# Designing a minibinder against an NYN domain-containing protein from Fistulifera solaris

Target sequence: MRCPMALLLEMALALQRERTTWYIDGHNLLGHKGTPRSVEALIQALEPIQGVEKIALILDSKLETDPLIQIQPCDNNVVLETVTLSRDISADDYIRQQIHEALPHTRIQVVTADRDLRRQVLQTKPVVRGVVNPVTFWRRYLPRLCGYKKPKQ

Starting binder sequence: AFLEALAALLSFPRPTVEFRQDRARGRVEVAIENGATGERREFTLTREEARRFYYAAIFVRRVLN

This is the structural model for those sequences.
Amino acid sequence: MRCPMALLLEMALALQRERTTWYIDGHNLLGHKGTPRSVEALIQALEPIQGVEKIALILDSKLETDPLIQIQPCDNNVVLETVTLSRDISADDYIRQQIHEALPHTRIQVVTADRDLRRQVLQTKPVVRGVVNPVTFWRRYLPRLCGYKKPKQ
Amino acid sequence: AFLEALAALLSFPRPTVEFRQDRARGRVEVAIENGATGERREFTLTREEARRFYYAAIFVRRVLN
């Protein structure tokens, strides 16, 4: 019989395997037609999301004195975090490393318009469930994840 | 330092985690900030320790929110 802490760890790992983790390249999402025009607006739009394991919004650092990697929780949603990367780490490299290190049954979705990243991550283990275009994410997935339908505009 | 960093991560509500490279010493500086109080703890880890800590940090946030 396993100790209670080991059982809790196994349960947590099982829950992680059944829910999807989203990696969103923030700059890939900004500036497309119908998407938010600022990081602040993007974070606010993501705050209502539920029913996922994690949303990691990947951003570029503003200053060279900023940390190499900063992982910061968002105040209004426990599954949403920002990952701010220095100039030395590209969003593509970060995402590929997360996929490489993911547990075998982890379910991952990647939001990017980058064709090379799409090709590379789709060649990776079955853990990657798909690569979603930023406009498709904004128009189709986001309303679903927030539990409402967006009106046509 | 790894275990101490992990203990800080587990004890701080809503922690912010920062990684900085100390290229002169070939080490990684990890800073953990308490989201409720702003208390900040800093630790120097090897590259391998920092990598393991990074994945532990991801796991803790998913489970113990």

However plausible they seem, all structures and binding effects here were computed, not measured.

## The first strand and its surroundings

Our model suggested that mutating binder arginine 14 to tryptophan and arginine 51 to histidine hindered recognition of the target, so the starting design remained the incumbent. Loop residue Arg14 had formed a salt bridge with target Asp75, and Arg51, in the second helix, another with target Glu101. No reliable pose emerged. Losing either charge pair could have been responsible.

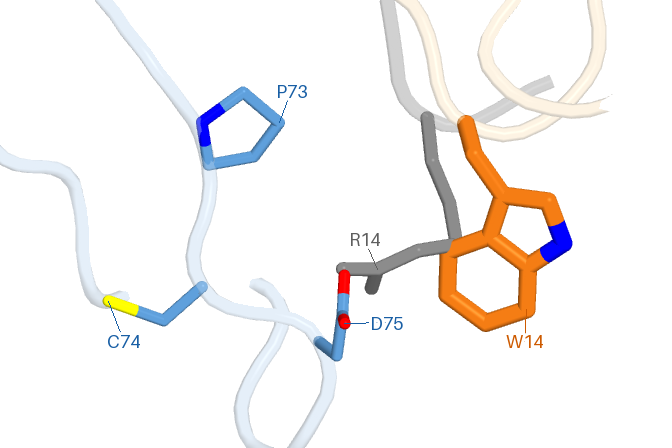
Arginine 14 to tryptophan near target Pro73 and Asp75, with the old side chain gray, the new one orange and target residues blue. The close-ups each come from a single predicted structure, whose polar contacts are dashed; the text goes by what most predictions agree on, which may be fewer bonds.

The design with tyrosine 55 to lysine and arginine 62 to glutamine was set against the incumbent, and its predicted binding was superior. It became the incumbent. In the second helix, Lys55 kept the tyrosine's contact with target Glu101 and added a salt bridge. Gln62 retained a hydrogen bond to target Gln16, traded target Thr21 and Glu53 for Leu103, and binder Tyr54 left target Ile71. The new charge pair may have helped, but neither mutation was tested alone.

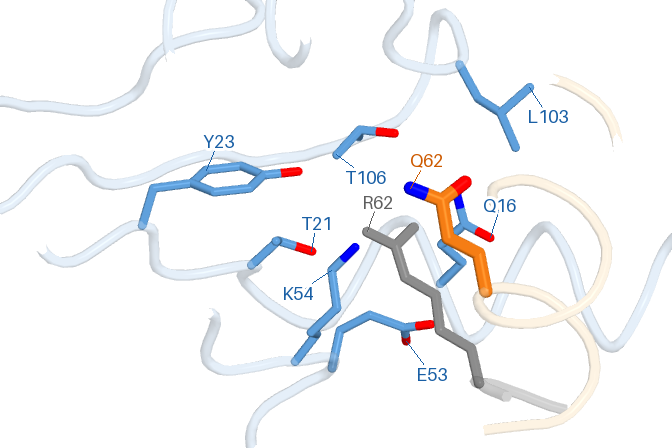
Arginine 62 to glutamine near target Gln16, Thr21, Glu53 and Leu103.

For phenylalanine 19 to methionine with arginine 51 to methionine, the computed verdict was destabilizing for binding. Phe19, in the first strand, had made backbone hydrogen bonds with target Leu68 and Ile69 and rested against Ile69, while Arg51 no longer had a steady partner. The model could not place this design with confidence. Flexible methionine may have supported the strand pairing less well, though either mutation could have mattered.

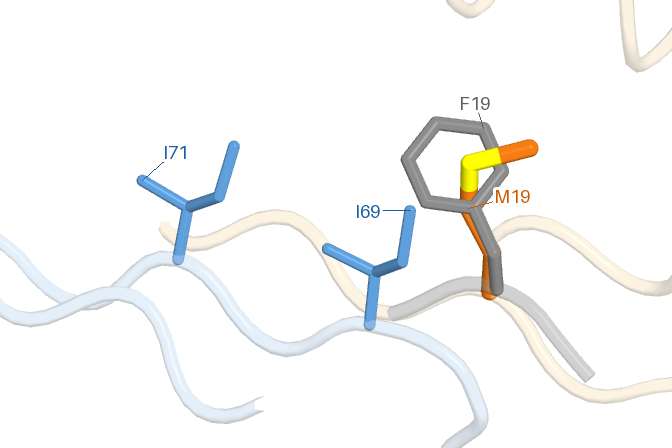
Phenylalanine 19 to methionine near target Ile69 and Ile71.

The predicted affinity of the glutamate 18 to glutamine design came out about even with the incumbent, which stayed. Both side chains lay against target Pro67 and Gln70 and hydrogen-bonded to Gln70. An amide can make that bond too, so the negative charge appeared dispensable.

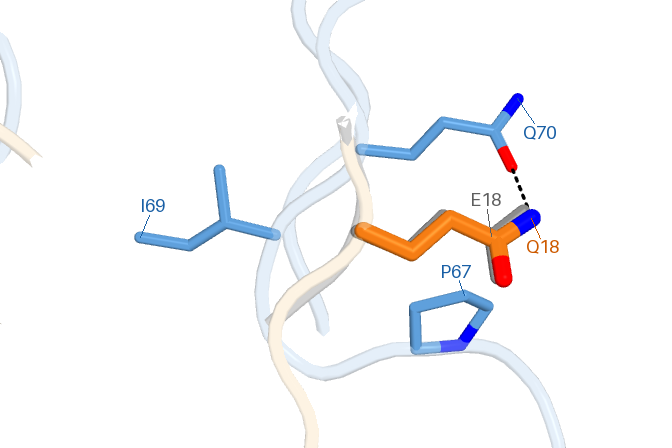
Glutamate 18 to glutamine near target Pro67 and Gln70.

When arginine 20 to lysine was modeled, the complex was strongly destabilized. Arg20 had reached from the strand to a target loop, touching Pro67 and hydrogen-bonding to the Thr65 backbone. Lysine kept the charge but gave no dependable pose, suggesting that arginine's reach or broad guanidinium group mattered.

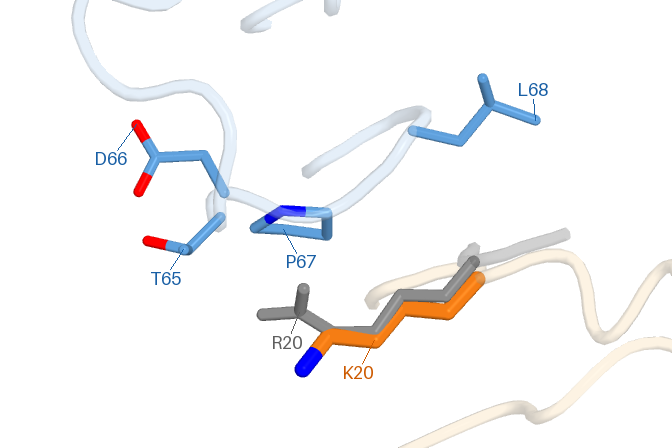
Arginine 20 to lysine near target Thr65 and Pro67.

## The second helix and the paired strands

Our model suggested that arginine 61 to alanine enhanced recognition of the target, and the mutation was kept. The helix gave up a salt bridge with target Glu81, Ala61 settled against target Val79, and the binder shifted. Binder Gln21 gained a backbone hydrogen bond with target Pro67, while Glu18 and Arg20 came against target Leu68. Glu18 left Pro67, and the bonds from Phe19 to Leu68 and Arg20 to Thr65 disappeared. Removing bulk probably allowed a fit worth more than the salt bridge.

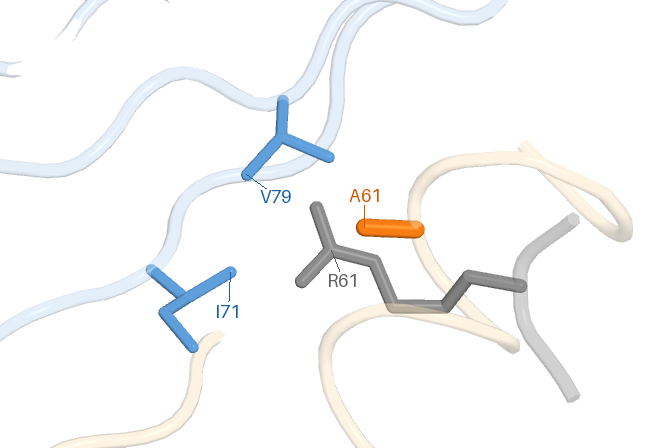
Arginine 61 to alanine, superposed, near target Ile71 and Val79.

The design with phenylalanine 19 to lysine and glutamine 62 to isoleucine was compared with the incumbent, and its predicted binding was far inferior. Phe19 had lain against target Ile69, and Gln62 by then against target Val79. No convincing pose remained. A charge beside nonpolar Ile69 was a plausible cause, although the branched isoleucine might also have disturbed the helix.

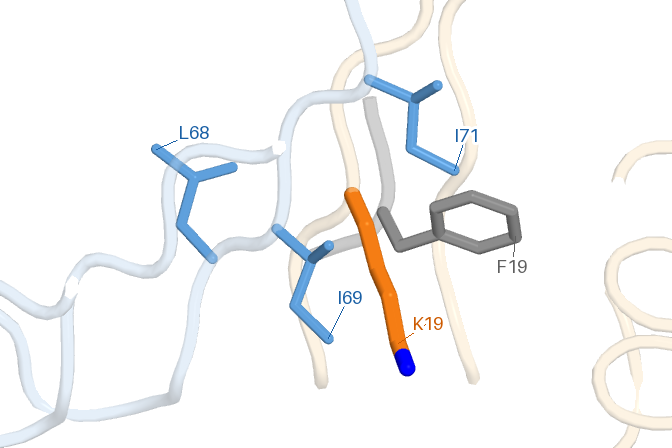
Phenylalanine 19 to lysine, superposed, near target Leu68, Ile69 and Ile71.

For phenylalanine 19 to leucine with arginine 52 to leucine, the computed verdict was stabilizing for binding, and both were carried forward. Leu19 preserved the backbone bond and nonpolar contact with target Ile69, whereas helix position 52 had no steady partner before or after. Binder Arg20 gained contact with target Asp66 and a hydrogen bond to its backbone, binder Phe59 met target Met11, and binder Glu18 left Leu68. Compact leucine may have seated the strand better, but the credit could not be divided.

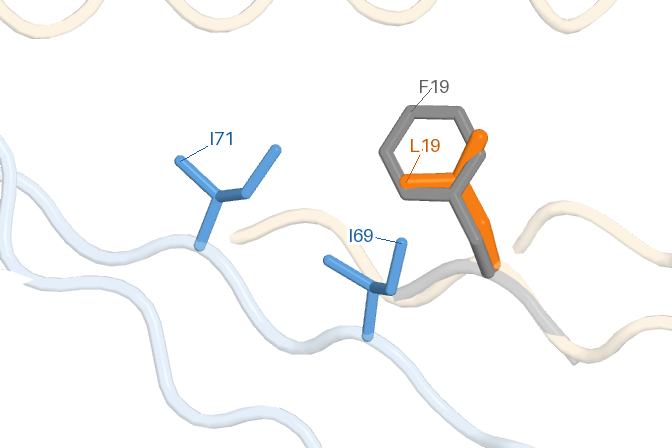
Phenylalanine 19 to leucine, superposed, near target Ile69 and Ile71.

The predicted affinity of the design with leucine 52 to glutamate and valine 63 to isoleucine came out far behind the incumbent. Neither helix position had held a steady target contact, so the contacts did not explain why the model found no trustworthy pose.

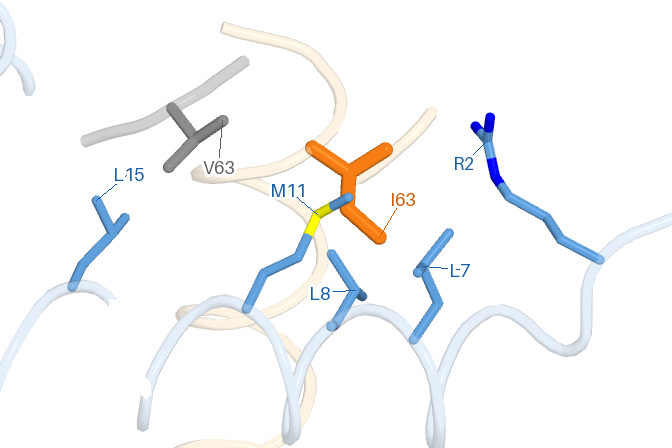
Valine 63 to isoleucine, superposed, near target Leu7, Leu8 and Met11.

When phenylalanine 59 to glutamate and leucine 64 to phenylalanine were modeled, the complex was greatly destabilized. Phe59 had leaned from the helix onto target Met11, while Leu64, in the following loop, had no lasting contact. The pose became uncertain, perhaps because a carboxylate suited that greasy surface poorly, though the bulkier residue 64 could have contributed.

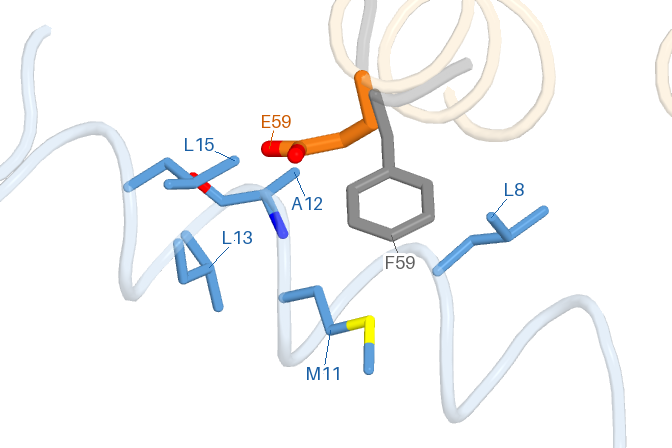
Phenylalanine 59 to glutamate, superposed, near target Leu8, Met11 and Leu15.

Our model suggested that alanine 61 to asparagine severely hindered recognition of the target. Ala61 had nestled against target Pro73 and Val79, and asparagine yielded no reliable pose. Together with the earlier arginine, this suggested a site that preferred a small, nonpolar side chain.

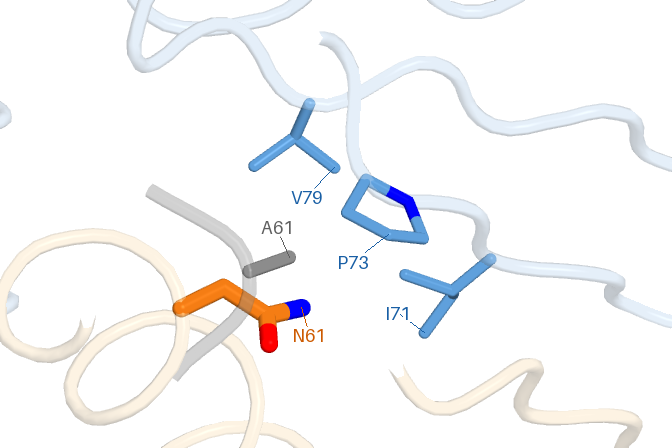
Alanine 61 to asparagine, superposed, near target Ile71, Pro73 and Val79.

The valine 17 to aspartate design was set against the incumbent, and its predicted binding was much weaker. Val17 had paired through its backbone with target Ile71, and the new design could not be placed confidently. Aspartate favors strands poorly and would have brought a charge beside Ile71, either of which might have undone the pairing.

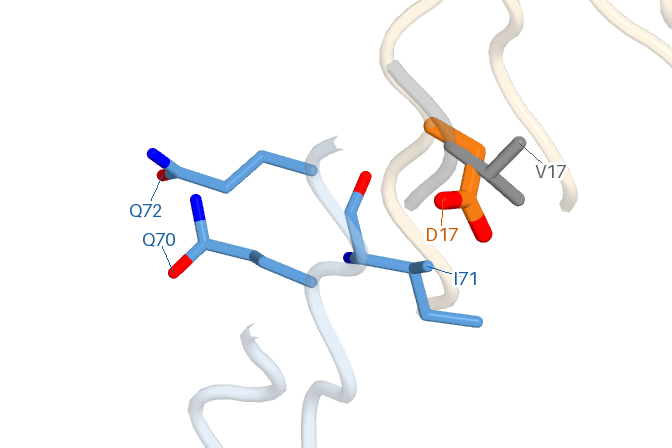
Valine 17 to aspartate, superposed, near target Gln70, Ile71 and Gln72.

## The strand beside the target loop, and the helix face

For arginine 20 to isoleucine with lysine 55 to tyrosine, the computed verdict was strongly destabilizing for binding. Arg20 had touched target Asp66 and Leu68 and bonded to the Asp66 backbone, whereas Lys55 no longer had a steady partner. No credible pose resulted. Isoleucine's shorter, nonpolar side chain made position 20 the likelier cause.

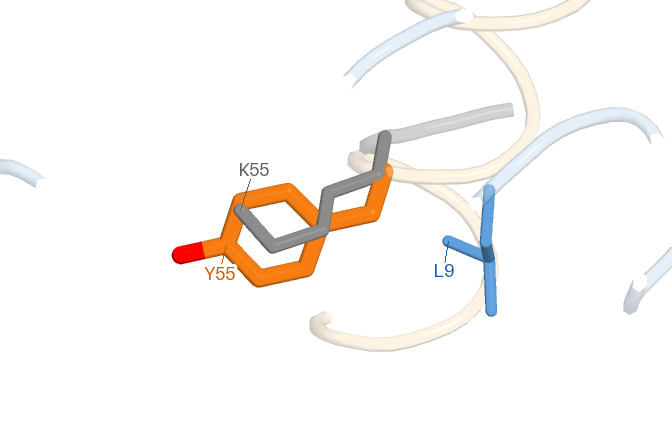
Lysine 55 to tyrosine, superposed, near target Leu9.

The predicted affinity of the design with arginine 20 to alanine and alanine 56 to glycine came out far behind, with no dependable pose. Alanine lacked Arg20's reach toward target Asp66 and Leu68. Ala56 had only grazed target Leu8, but glycine could also have loosened the helix.

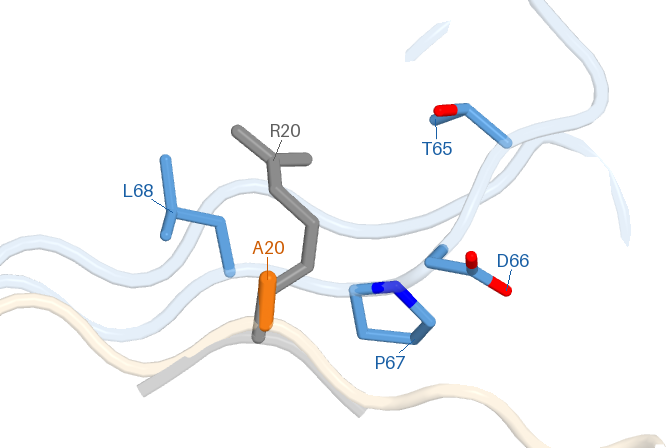
Arginine 20 to alanine, superposed, near target Asp66 and Leu68.

When glutamate 18 to threonine and glutamine 21 to proline were modeled, the complex was greatly destabilized. Thr18 lay against target Leu68 instead of Gln70, which binder Thr16 now touched. Pro21 merely brushed target Asp66 and Pro67, losing the backbone bond to Pro67. Binder Arg20 and Arg23 also let go of Asp66 and Pro67, respectively. Proline has no backbone NH to donate, so it plausibly frayed this end of the pairing, though its effect was not isolated.

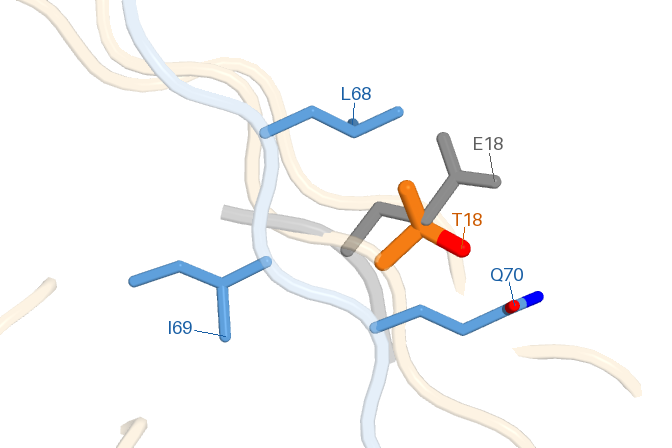
Glutamate 18 to threonine near target Leu68 and Gln70.

Our model suggested that arginine 20 to alanine with tyrosine 54 to aspartate severely hindered recognition of the target. Besides removing Arg20's loop contacts, this replaced a helix tyrosine that had covered target Ile71 and hydrogen-bonded to target Lys54 and Glu81. Aspartate offered no ring and might have repelled Glu81. Either mutation could have explained the lack of a reliable pose.

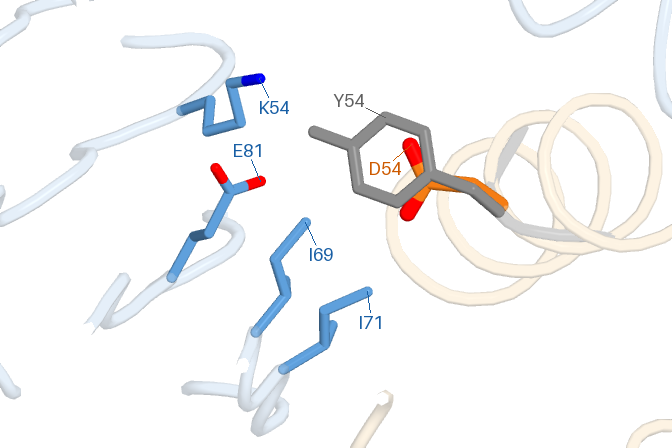
Tyrosine 54 to aspartate, superposed, near target Lys54, Ile71 and Glu81.

The glutamine 21 to phenylalanine design was compared with the incumbent, and its predicted binding was superior, so it took over. Phe21 kept the backbone bond with target Pro67 and laid its ring against Pro67 and Ile69. This added nonpolar contact apparently outweighed the loss of binder Arg20's hydrogen bond to target Asp66.

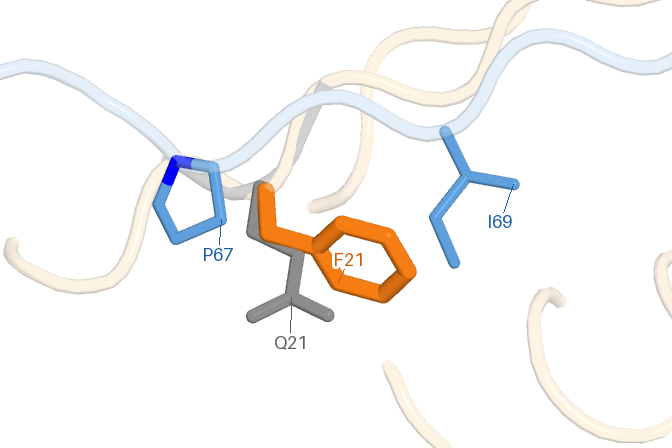
Glutamine 21 to phenylalanine near target Pro67 and Ile69.

For valine 17 to serine with glutamate 18 to glutamine, the computed verdict was roughly neutral for binding, and the incumbent stayed. Ser17 maintained the backbone pairing with target Ile71, and Gln18 still touched and hydrogen-bonded to target Gln70. Those interactions seemed to need neither original side chain.

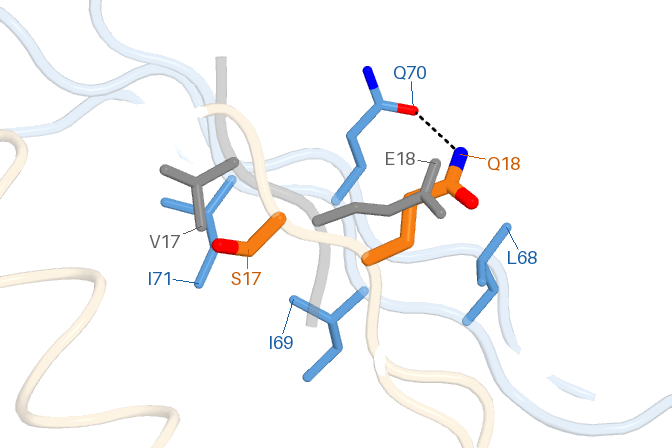
Valine 17 to serine and glutamate 18 to glutamine near target Gln70 and Ile71.

The predicted affinity of the valine 17 to threonine design came out about even, and it was not adopted. Threonine, branched like valine, preserved the backbone bond with target Ile71, suggesting that this position tolerated polarity without charge.

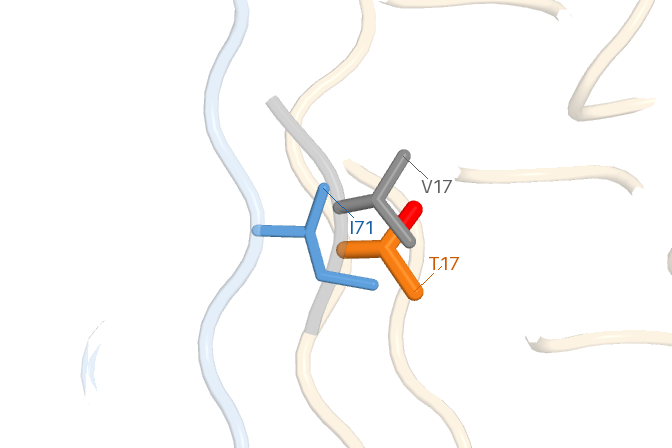
Valine 17 to threonine near target Ile71.

## The whole interface

The best design carried Leu19, Phe21, Leu52, Lys55, Ala61 and Gln62. It was predicted to bind far better than the starting design, with a confidently modeled interface.

Final binder sequence: AFLEALAALLSFPRPTVELRFDRARGRVEVAIENGATGERREFTLTREEARLFYKAAIFVAQVLN

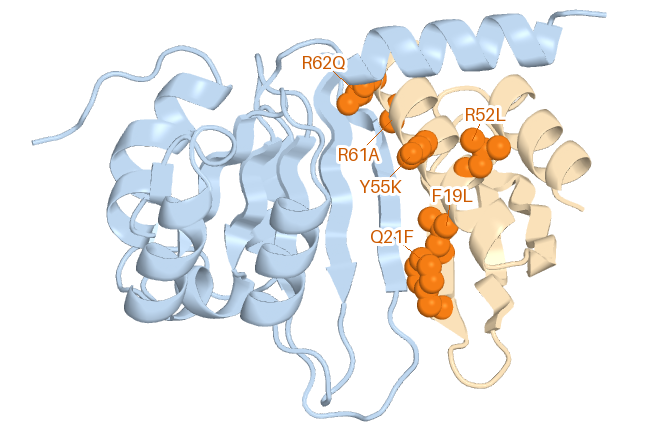
The final complex, with the target pale blue, the binder pale orange and side chains that differ from the start as orange spheres.

The predictions favored a binder strand pairing through positions 17, 19 and 21 with target Ile71, Ile69 and Pro67. They supported valine, threonine or serine at 17, glutamate or glutamine at 18, leucine at 19, arginine at 20 and phenylalanine at 21. On the helix, they favored alanine at 61 against target Pro73 and Val79. The best model also retained binder Tyr54 between target Ile71, Lys54 and Glu81, Gln62 beside target Glu53 and Val79, and salt bridges from binder Arg14 and Arg23 to target Asp75 and Asp88, though these were not tested singly.

The predictions argued against aspartate at 17, replacing Arg20 even with lysine, and larger polar residues at 61. Less certainly, since other mutations accompanied them, they disfavored proline at 21, methionine or lysine at 19, and acidic residues at 54 or 59.